# Designing a nanobody against a Dielma fastidiosa PRD domain protein

The target is a PRD domain protein of the TIGR03582 family from Dielma fastidiosa, possibly represented here by just one domain. Its site comprises helical surfaces from Asn45 to Arg60 and from Phe107 to Glu118, together with a largely looped stretch from Glu65 to Val78.

Target sequence: MKLKYLDTILNNSDVSAEVSEEIVRCMKQVDEKLKQLKIEFSDENAEMVFTNHLVALTKRILSKEFIPDLDDSLMEGVSLQAMQLSEELVKDLFESHGCEVNKSELFLVATHIQLYLENRKDGKNNE

The binder is a nanobody with three recognition loops, CDR1 to CDR3. Both chains are numbered sequentially, without an antibody numbering scheme.

Starting binder: DVQLVESGGGLVQPGGSLRLSCAASESIFRINFNAWYRQGPGEQRELVAVIIPGGRPKYADSVKGRFTISRDNAKNMVYLLMSNLRPEDTAVYYCNRLPGKPWGQGTQVTVSS

The predicted pose of the binder on its target:
Amino acid sequence: MKLKYLDTILNNSDVSAEVSEEIVRCMKQVDEKLKQLKIEFSDENAEMVFTNHLVALTKRILSKEFIPDLDDSLMEGVSLQAMQLSEELVKDLFESHGCEVNKSELFLVATHIQLYLENRKDGKNNE
Amino acid sequence: DVQLVESGGGLVQPGGSLRLSCAASESIFRINFNAWYRQGPGEQRELVAVIIPGGRPKYADSVKGRFTISRDNAKNMVYLLMSNLRPEDTAVYYCNRLPGKPWGQGTQVTVSS
Repeated sequence: MKLKYLDTILNNSDVSAEVSEEIVRCMKQVDEKLKQLKIEFSDENAEMVFTNHLVALTKRILSKEFIPDLDDSLMEGVSLQAMQLSEELVKDLFESHGCEVNKSELFLVATHIQLYLENRKDGKNNE
Repeated sequence: DVQLVESGGGLVQPGGSLRLSCAASESIFRINFNAWYRQGPGEQRELVAVIIPGGRPKYADSVKGRFTISRDNAKNMVYLLMSNLRPEDTAVYYCNRLPGKPWGQGTQVTVSS
């Protein structure tokens, strides 16, 4: 995750200083989990998009205003591994803020992890 | 800050088609998660189409097979082609990226006989 981009992301955001500080704390915890799971994006654009998504997810968790439930057809195309890694990555983010893990939000995180997994292999199907 | 402006809505008959456009005010560099949402009268805003990381489109069941999302990076445009429209598709349609940006005004689609 690109922690060095947090200042830019948060400066372009309409959040209070208190919310901004909590988001930074959350992103540092998620980054530690990424390191433990050995998830390293090779594509800088994919990493930036993922970082933006995690900030946006954290905002939704703090406000308790989640995305609408996704239809089953939207929930296709990610591996079990991508879903499992995503849950490990963000479960504590939800629970430490009094939220149950939202399956639709988890799926969106998993689409980024699935792209990482596909790009980590022989690298032929990125972007 | 990138601004996204919706257009292309209107009044159509059931079974008709419309193409919605979403114009970006700046380069859509790093825009890889583009979506269309809609909000009907008295309803919550719902996701109807999204381009996920890697460029693959995904659709809500209610619009699958009828709507097509696409992106033109050279023109900084995202589109929603809607076909075989039904009265229940009547809504204000919004485009967006990752959350954290304010919603635009949207574009009204009305499907009525």

All structures and binding effects described here are computed, not measured. Each round makes several substitutions in the running best, initially the starting binder, so no outcome belongs securely to one substitution.

## Round 1

With glycine 54 to asparagine, lysine 58 to asparagine and proline 99 to glycine, the binder is predicted to hold the target far more firmly.

The pose shifts. In CDR2, Asn54 hydrogen-bonds to target Glu118, while Asn58 keeps lysine's bond to the backbone of target Glu76 and adds one to that of Leu74. Binder Arg56 gains a salt bridge with Glu76. Short amides plausibly suit these exposed polar groups. All three substitutions are carried forward.

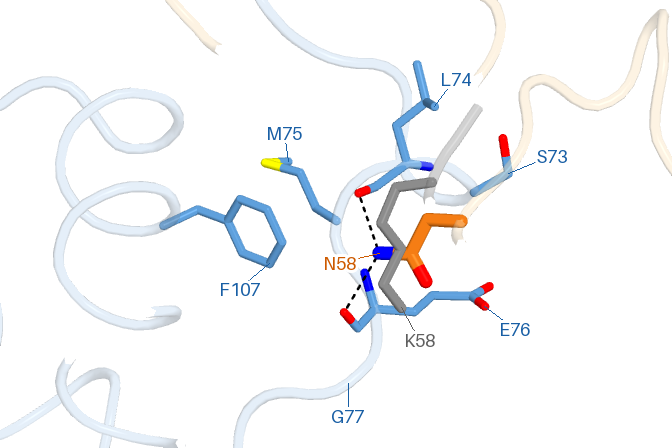
Lysine 58 to asparagine near target Leu74 and Glu76, with the old side chain gray, the new one orange and target residues blue. Each close-up shows one of several predicted models, with close polar atoms joined by dashes; the text follows the consensus of the predictions, so the two can differ.

## Round 2

Evaluating serine 27 to phenylalanine, isoleucine 52 to asparagine and asparagine 54 to valine suggests far poorer binding.

In a shifted pose, binder Phe27 reaches target Met48. However, valine cannot hydrogen-bond to target Glu118, and binder Asn52 only grazes target Thr111, where isoleucine sat snugly. These CDR2 losses probably outweigh the gain. The running best stays.

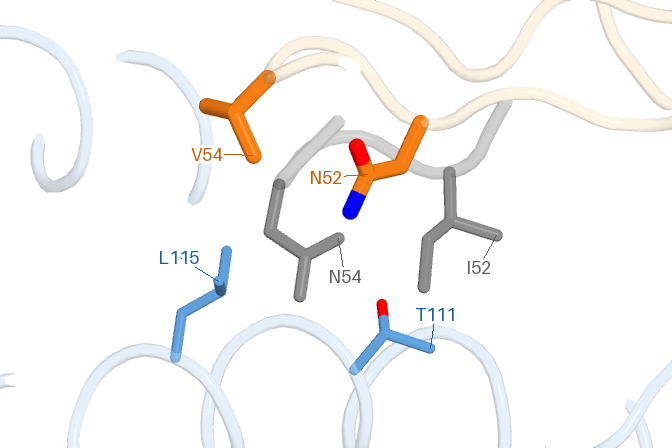
Asparagine 54 to valine and isoleucine 52 to asparagine near target Thr111 and Leu115.

## Round 3

For isoleucine 31 to leucine, asparagine 54 to tyrosine and arginine 97 to lysine, the predicted effect on binding is strongly unfavorable.

Binder Tyr54 abandons target Glu118 for Asn45, Ala46, Val49 and Leu115, while binder Pro53 leaves target Thr111 and His112. The large ring may displace CDR2, and Leu31's new contact with target Asn52 apparently cannot compensate. The variant is dropped.

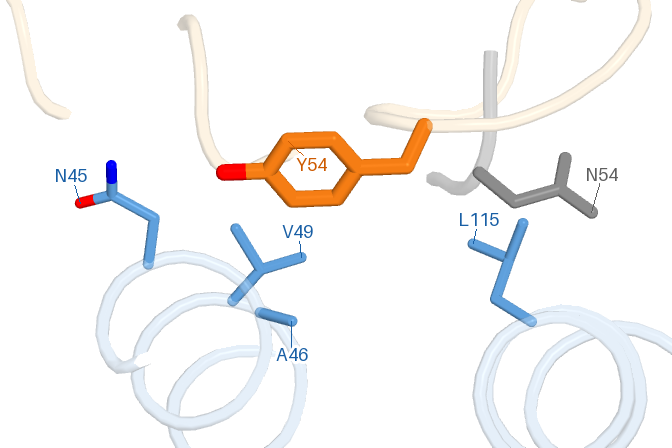
Asparagine 54 to tyrosine near target Asn45, Ala46, Val49 and Leu115.

## Round 4

If isoleucine 52 to valine, proline 53 to isoleucine and arginine 97 to glutamate are introduced, binding is likely to be poorer.

Both new CDR2 side chains still touch target Thr111, but the unchanged binder Asn54 loses target Glu118. Proline's ring restricts the backbone, so it may help position its neighbor. Glu97 finds no lasting partner. Nothing is retained.

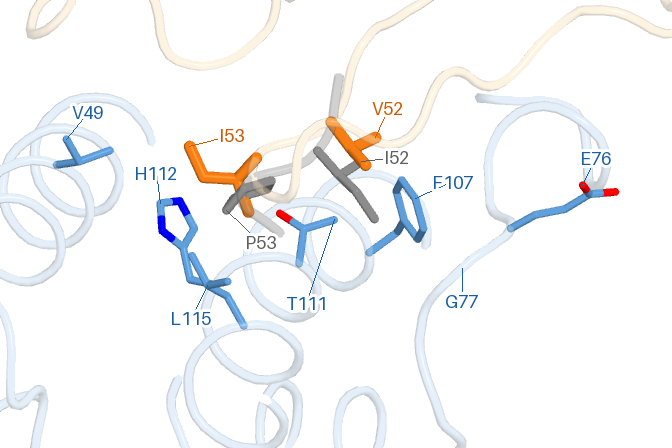
Proline 53 to isoleucine and isoleucine 52 to valine near target Phe107, Thr111 and His112.

## Round 5

Between the running best and a variant with isoleucine 31 to glycine, isoleucine 52 to leucine and asparagine 58 to glutamine, the better predicted binder is the running best, by far.

The variant has no reliable pose. Glutamine may be too long to repeat asparagine's bonds to the target backbone, but no contacts are available to test that idea.

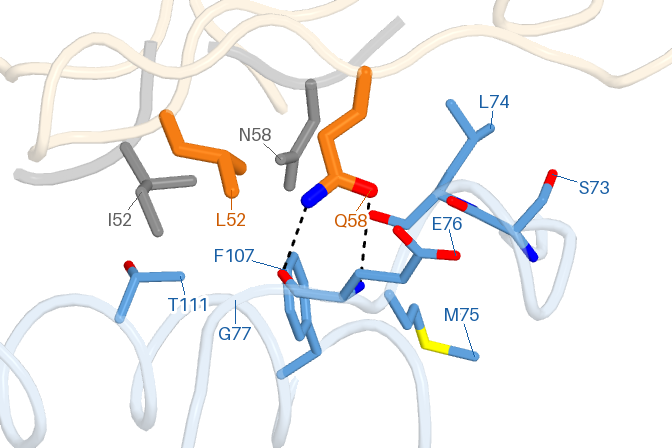
Asparagine 58 to glutamine and isoleucine 52 to leucine near target Leu74, Glu76 and Thr111.

## Round 6

With arginine 30 to valine, asparagine 54 to lysine and glycine 99 to proline, the binder is predicted to hold the target far less firmly.

Lysine could in principle pair with target Glu118, yet no dependable pose emerges, leaving the cause unresolved. The running best stands.

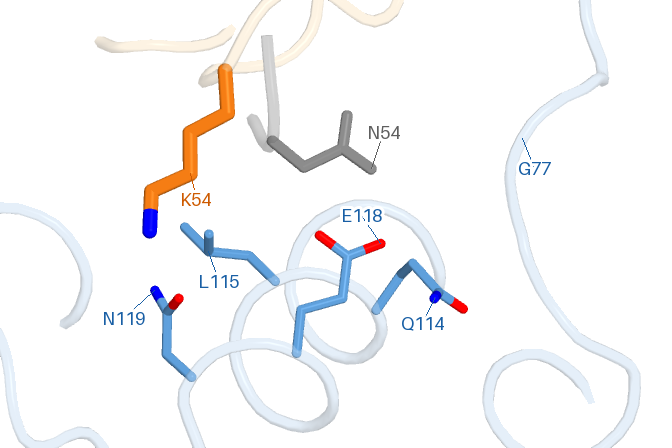
Asparagine 54 to lysine near target Gln114, Leu115 and Glu118.

## Round 7

Evaluating isoleucine 28 to phenylalanine, isoleucine 31 to leucine and phenylalanine 33 to asparagine suggests better binding.

These CDR1 positions previously made little contact. Now Phe28 rests on target Asn45 and Met48, Leu31 covers target Asn45, Ala46 and Val49, and Asn33 hydrogen-bonds to target Thr111. Nonpolar side chains on a largely nonpolar patch, with an amide beside a hydroxyl, plausibly explain the gain. Leu31 also appeared in round 3, so context matters. This variant becomes the running best.

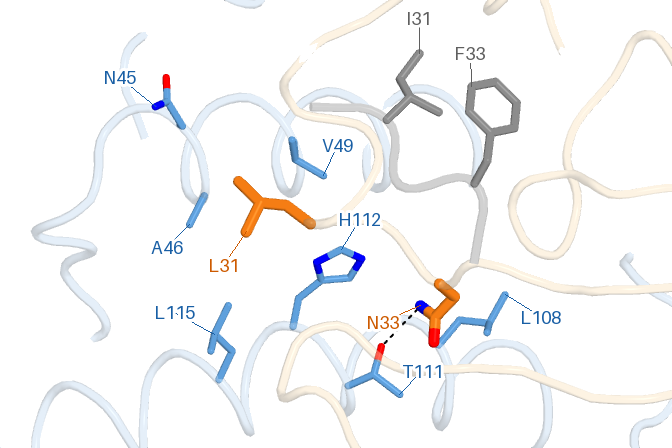
Isoleucine 31 to leucine and phenylalanine 33 to asparagine near target Ala46, Val49 and Thr111.

## Round 8

For valine 50 to tyrosine, proline 53 to asparagine and asparagine 54 to tyrosine, the computed effect on binding is strongly unfavorable.

Each new side chain makes a hydrogen bond, Tyr50 with the backbone of target Leu74 and Glu76. Yet binder Asn58 loses Leu74, and the bond to target Glu118 disappears. The new bonds seem to come at the expense of established ones. The running best stays.

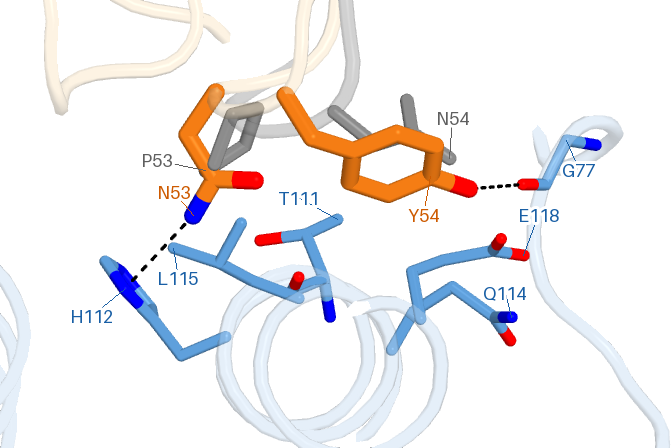
Asparagine 54 to tyrosine and proline 53 to asparagine near target Gly77, His112 and Glu118.

## Round 9

If leucine 31 to valine, asparagine 54 to glycine and tyrosine 59 to phenylalanine are introduced, binding is likely to be much poorer.

Glycine has no side chain to offer target Glu118, and the shorter Val31 trades target Asn45 for Leu115. Binder Asn33 also loses packing against target Thr111. Phe59 preserves the backbone bond to target Ser73, making it a less likely cause. None is kept.

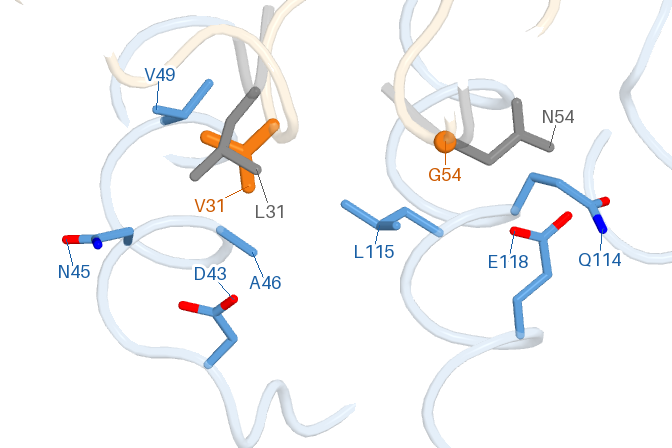
Leucine 31 to valine and asparagine 54 to glycine near target Val49, Leu115 and Glu118.

## Round 10

Between the running best and a variant with proline 53 to valine, tyrosine 59 to arginine and glycine 99 to leucine, the running best is predicted to bind far better.

The contacts explain little: Val53 retains target Thr111 and Leu115, and Arg59 keeps the bond to target Ser73, although binder Leu98 leaves target Leu70. Replacing proline and glycine may disturb loop shape.

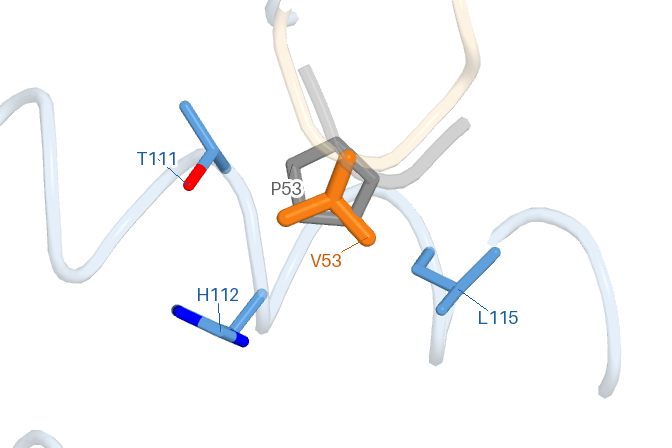
Proline 53 to valine near target Thr111, His112 and Leu115.

## Round 11

With asparagine 33 to leucine, asparagine 54 to aspartate and arginine 56 to leucine, the modelled binder holds the target much less firmly.

No trustworthy pose results. The original side chains all made polar interactions, with target Thr111, Glu118 and Glu76 respectively. Leucine cannot reproduce these, and aspartate may repel Glu118. The variant is set aside.

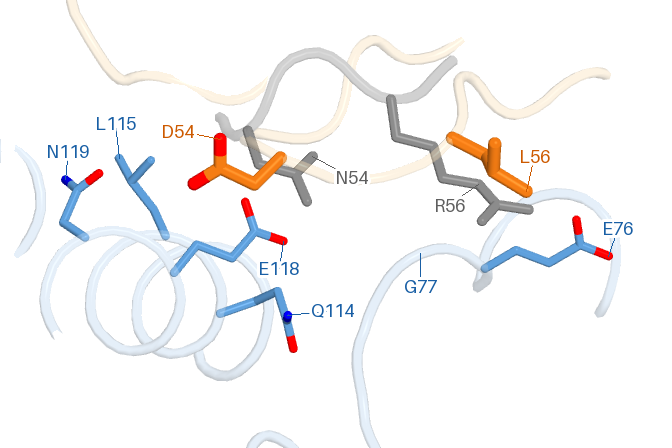
Asparagine 54 to aspartate and arginine 56 to leucine near target Glu76, Gly77 and Glu118.

## Round 12

Evaluating asparagine 32 to phenylalanine, leucine 98 to isoleucine and glycine 100 to asparagine suggests better binding.

Phe32 packs against target Val49, which asparagine only brushed, plausibly extending CDR1's nonpolar cover. In CDR3, Ile98 keeps target Leu108 but loses Leu70, and Asn100 has no steady partner. Binder Arg56 loses its salt bridge, so the contacts explain the improvement only partly. All three substitutions enter the running best.

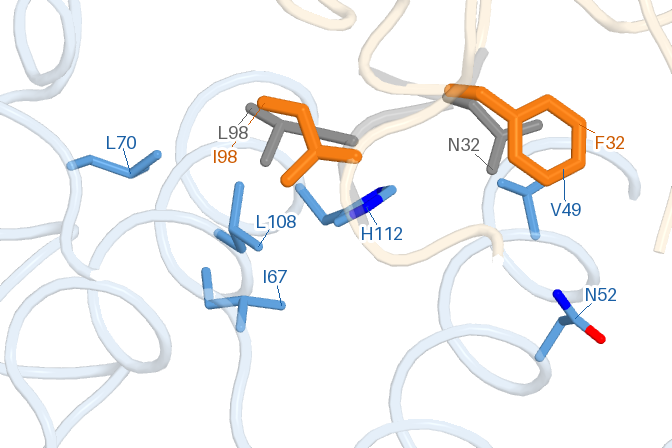
Leucine 98 to isoleucine and asparagine 32 to phenylalanine near target Val49, Leu70 and Leu108.

## Round 13

For leucine 31 to valine, asparagine 54 to aspartate and arginine 56 to lysine, the predicted effect on binding is strongly unfavorable.

As in round 11, a variant containing Asp54 has no reliable pose. Repulsion from target Glu118 fits both cases, though shortening binder Leu31 may contribute here. The running best stands.

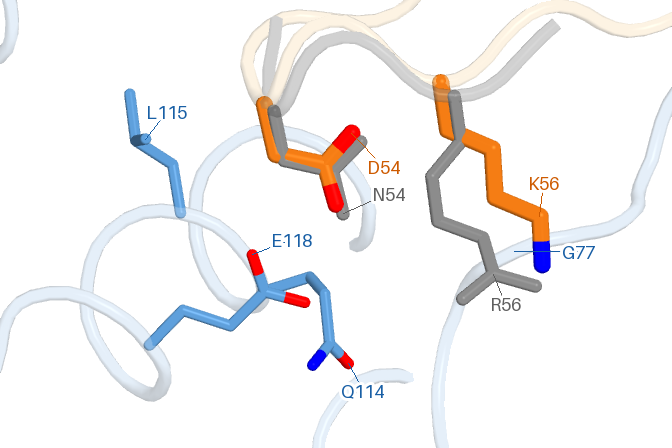
Asparagine 54 to aspartate and arginine 56 to lysine near target Gly77 and Glu118.

## Round 14

If asparagine 33 to aspartate, isoleucine 52 to serine and asparagine 54 to arginine are introduced, binding is likely to be far poorer.

The pose is too uncertain to interpret. Binder Asn33 and Ile52 both lay against target Thr111, and introducing a charge while removing nonpolar bulk there could be costly. The variant is dropped.

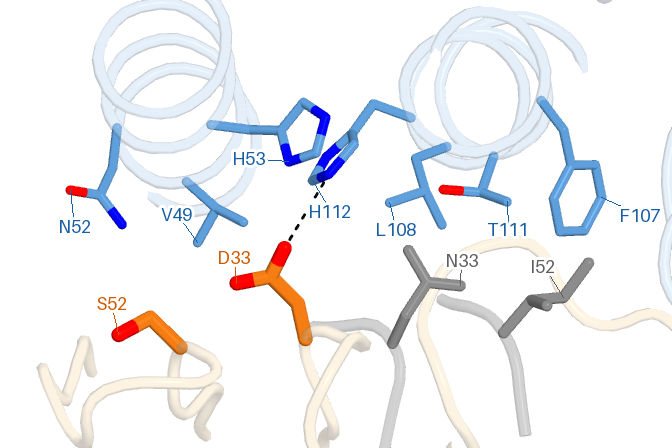
Asparagine 33 to aspartate and isoleucine 52 to serine near target Phe107, Thr111 and His112.

## Round 15

Between the running best and a variant with phenylalanine 28 to tyrosine, asparagine 54 to serine and arginine 56 to glutamine, neither is clearly the better predicted binder.

Tyr28 keeps target Asn45 and Met48 and adds Val49, while Gln56 replaces arginine against target Gly77. Ser54 loses the bond to target Glu118, so that bond appears dispensable in this combination, perhaps offset by the added packing. The running best stays.

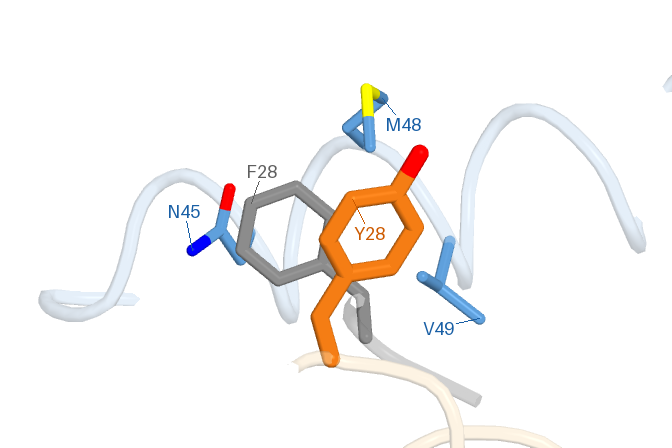
Phenylalanine 28 to tyrosine near target Asn45, Met48 and Val49.

## Round 16

With phenylalanine 28 to leucine, phenylalanine 32 to glycine and tyrosine 59 to leucine, the binder is predicted to hold the target about as firmly.

Gly32 gives up packing on target Val49, but Leu28 reaches that residue and may compensate. Leu59 retains the bond to target Ser73, which uses the binder's backbone and needs no ring. The running best is unchanged.

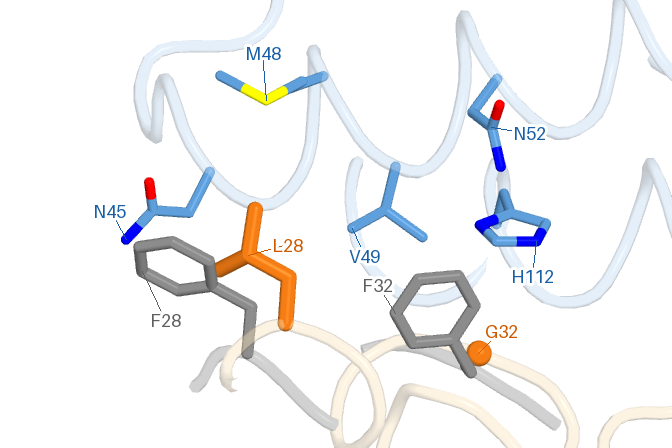
Phenylalanine 28 to leucine and phenylalanine 32 to glycine near target Met48 and Val49.

## Round 17

Evaluating asparagine 58 to tyrosine, tyrosine 59 to phenylalanine and glycine 99 to asparagine suggests far poorer binding.

Tyr58 bonds to the backbone of target Gly77 in place of Leu74 and Glu76. Position 59 loses target Ser73, and binder Pro53 leaves target Thr111. Because Phe59 kept its bond in round 9, the bulky Tyr58 is the likelier disturbance. Nothing is carried forward.

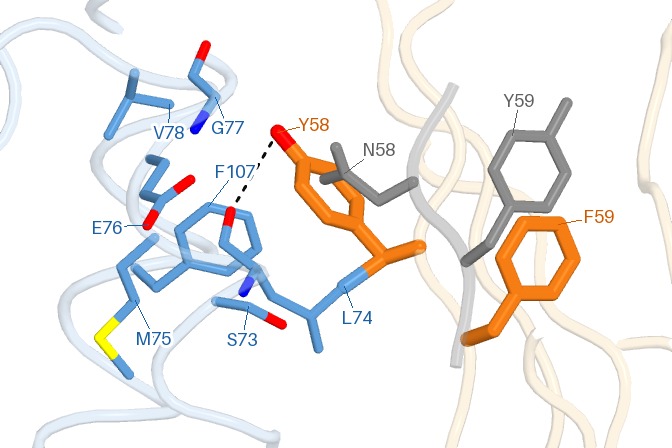
Asparagine 58 to tyrosine and tyrosine 59 to phenylalanine near target Ser73, Leu74, Glu76 and Gly77.

## What the target wants

The overall best design comes from round 12 and combines the substitutions of rounds 1, 7 and 12. It has a confidently modelled interface and is predicted to bind far better than the starting binder.

Final binder: DVQLVESGGGLVQPGGSLRLSCAASESFFRLFNNAWYRQGPGEQRELVAVIIPNGRPNYADSVKGRFTISRDNAKNMVYLLMSNLRPEDTAVYYCNRIGNKPWGQGTQVTVSS

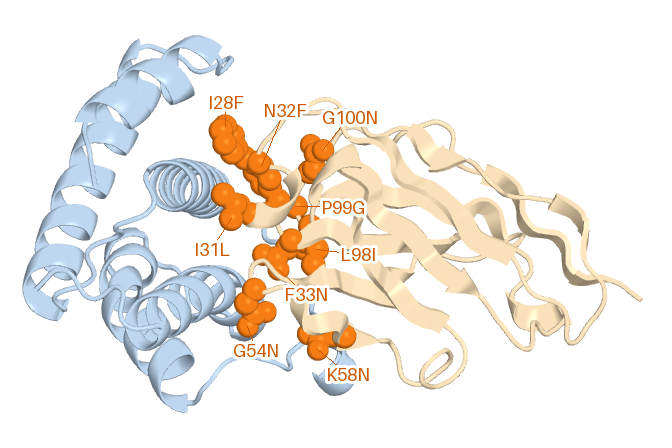
The final complex, with the target pale blue, the binder pale orange and side chains that differ from the start as orange spheres.

The predictions favor nonpolar CDR1 side chains over target Asn45, Ala46, Met48 and Val49, supplied by Phe28, Leu31 and Phe32, with some freedom at 28 and 32. Around target Thr111, they favor a neutral amide at binder position 33 and the packing of Ile52 and Pro53. Short, uncharged polar side chains suit binder positions 54 and 58: asparagine, or possibly serine, near target Glu118, and asparagine against the backbone of target Leu74 and Glu76. Binder Leu47 on target Leu74, Ile98 on Leu108, Lys101's salt bridge with Glu65 and position 59's backbone bond to Ser73 complete the main contacts.

The predictions disfavor charged or bulky residues at binder position 54, longer side chains at 58, and replacement of Ile52, Pro53 or Gly99, although each was tested only alongside other changes. New contacts appear to be a poor trade when they displace CDR2 from its established partners.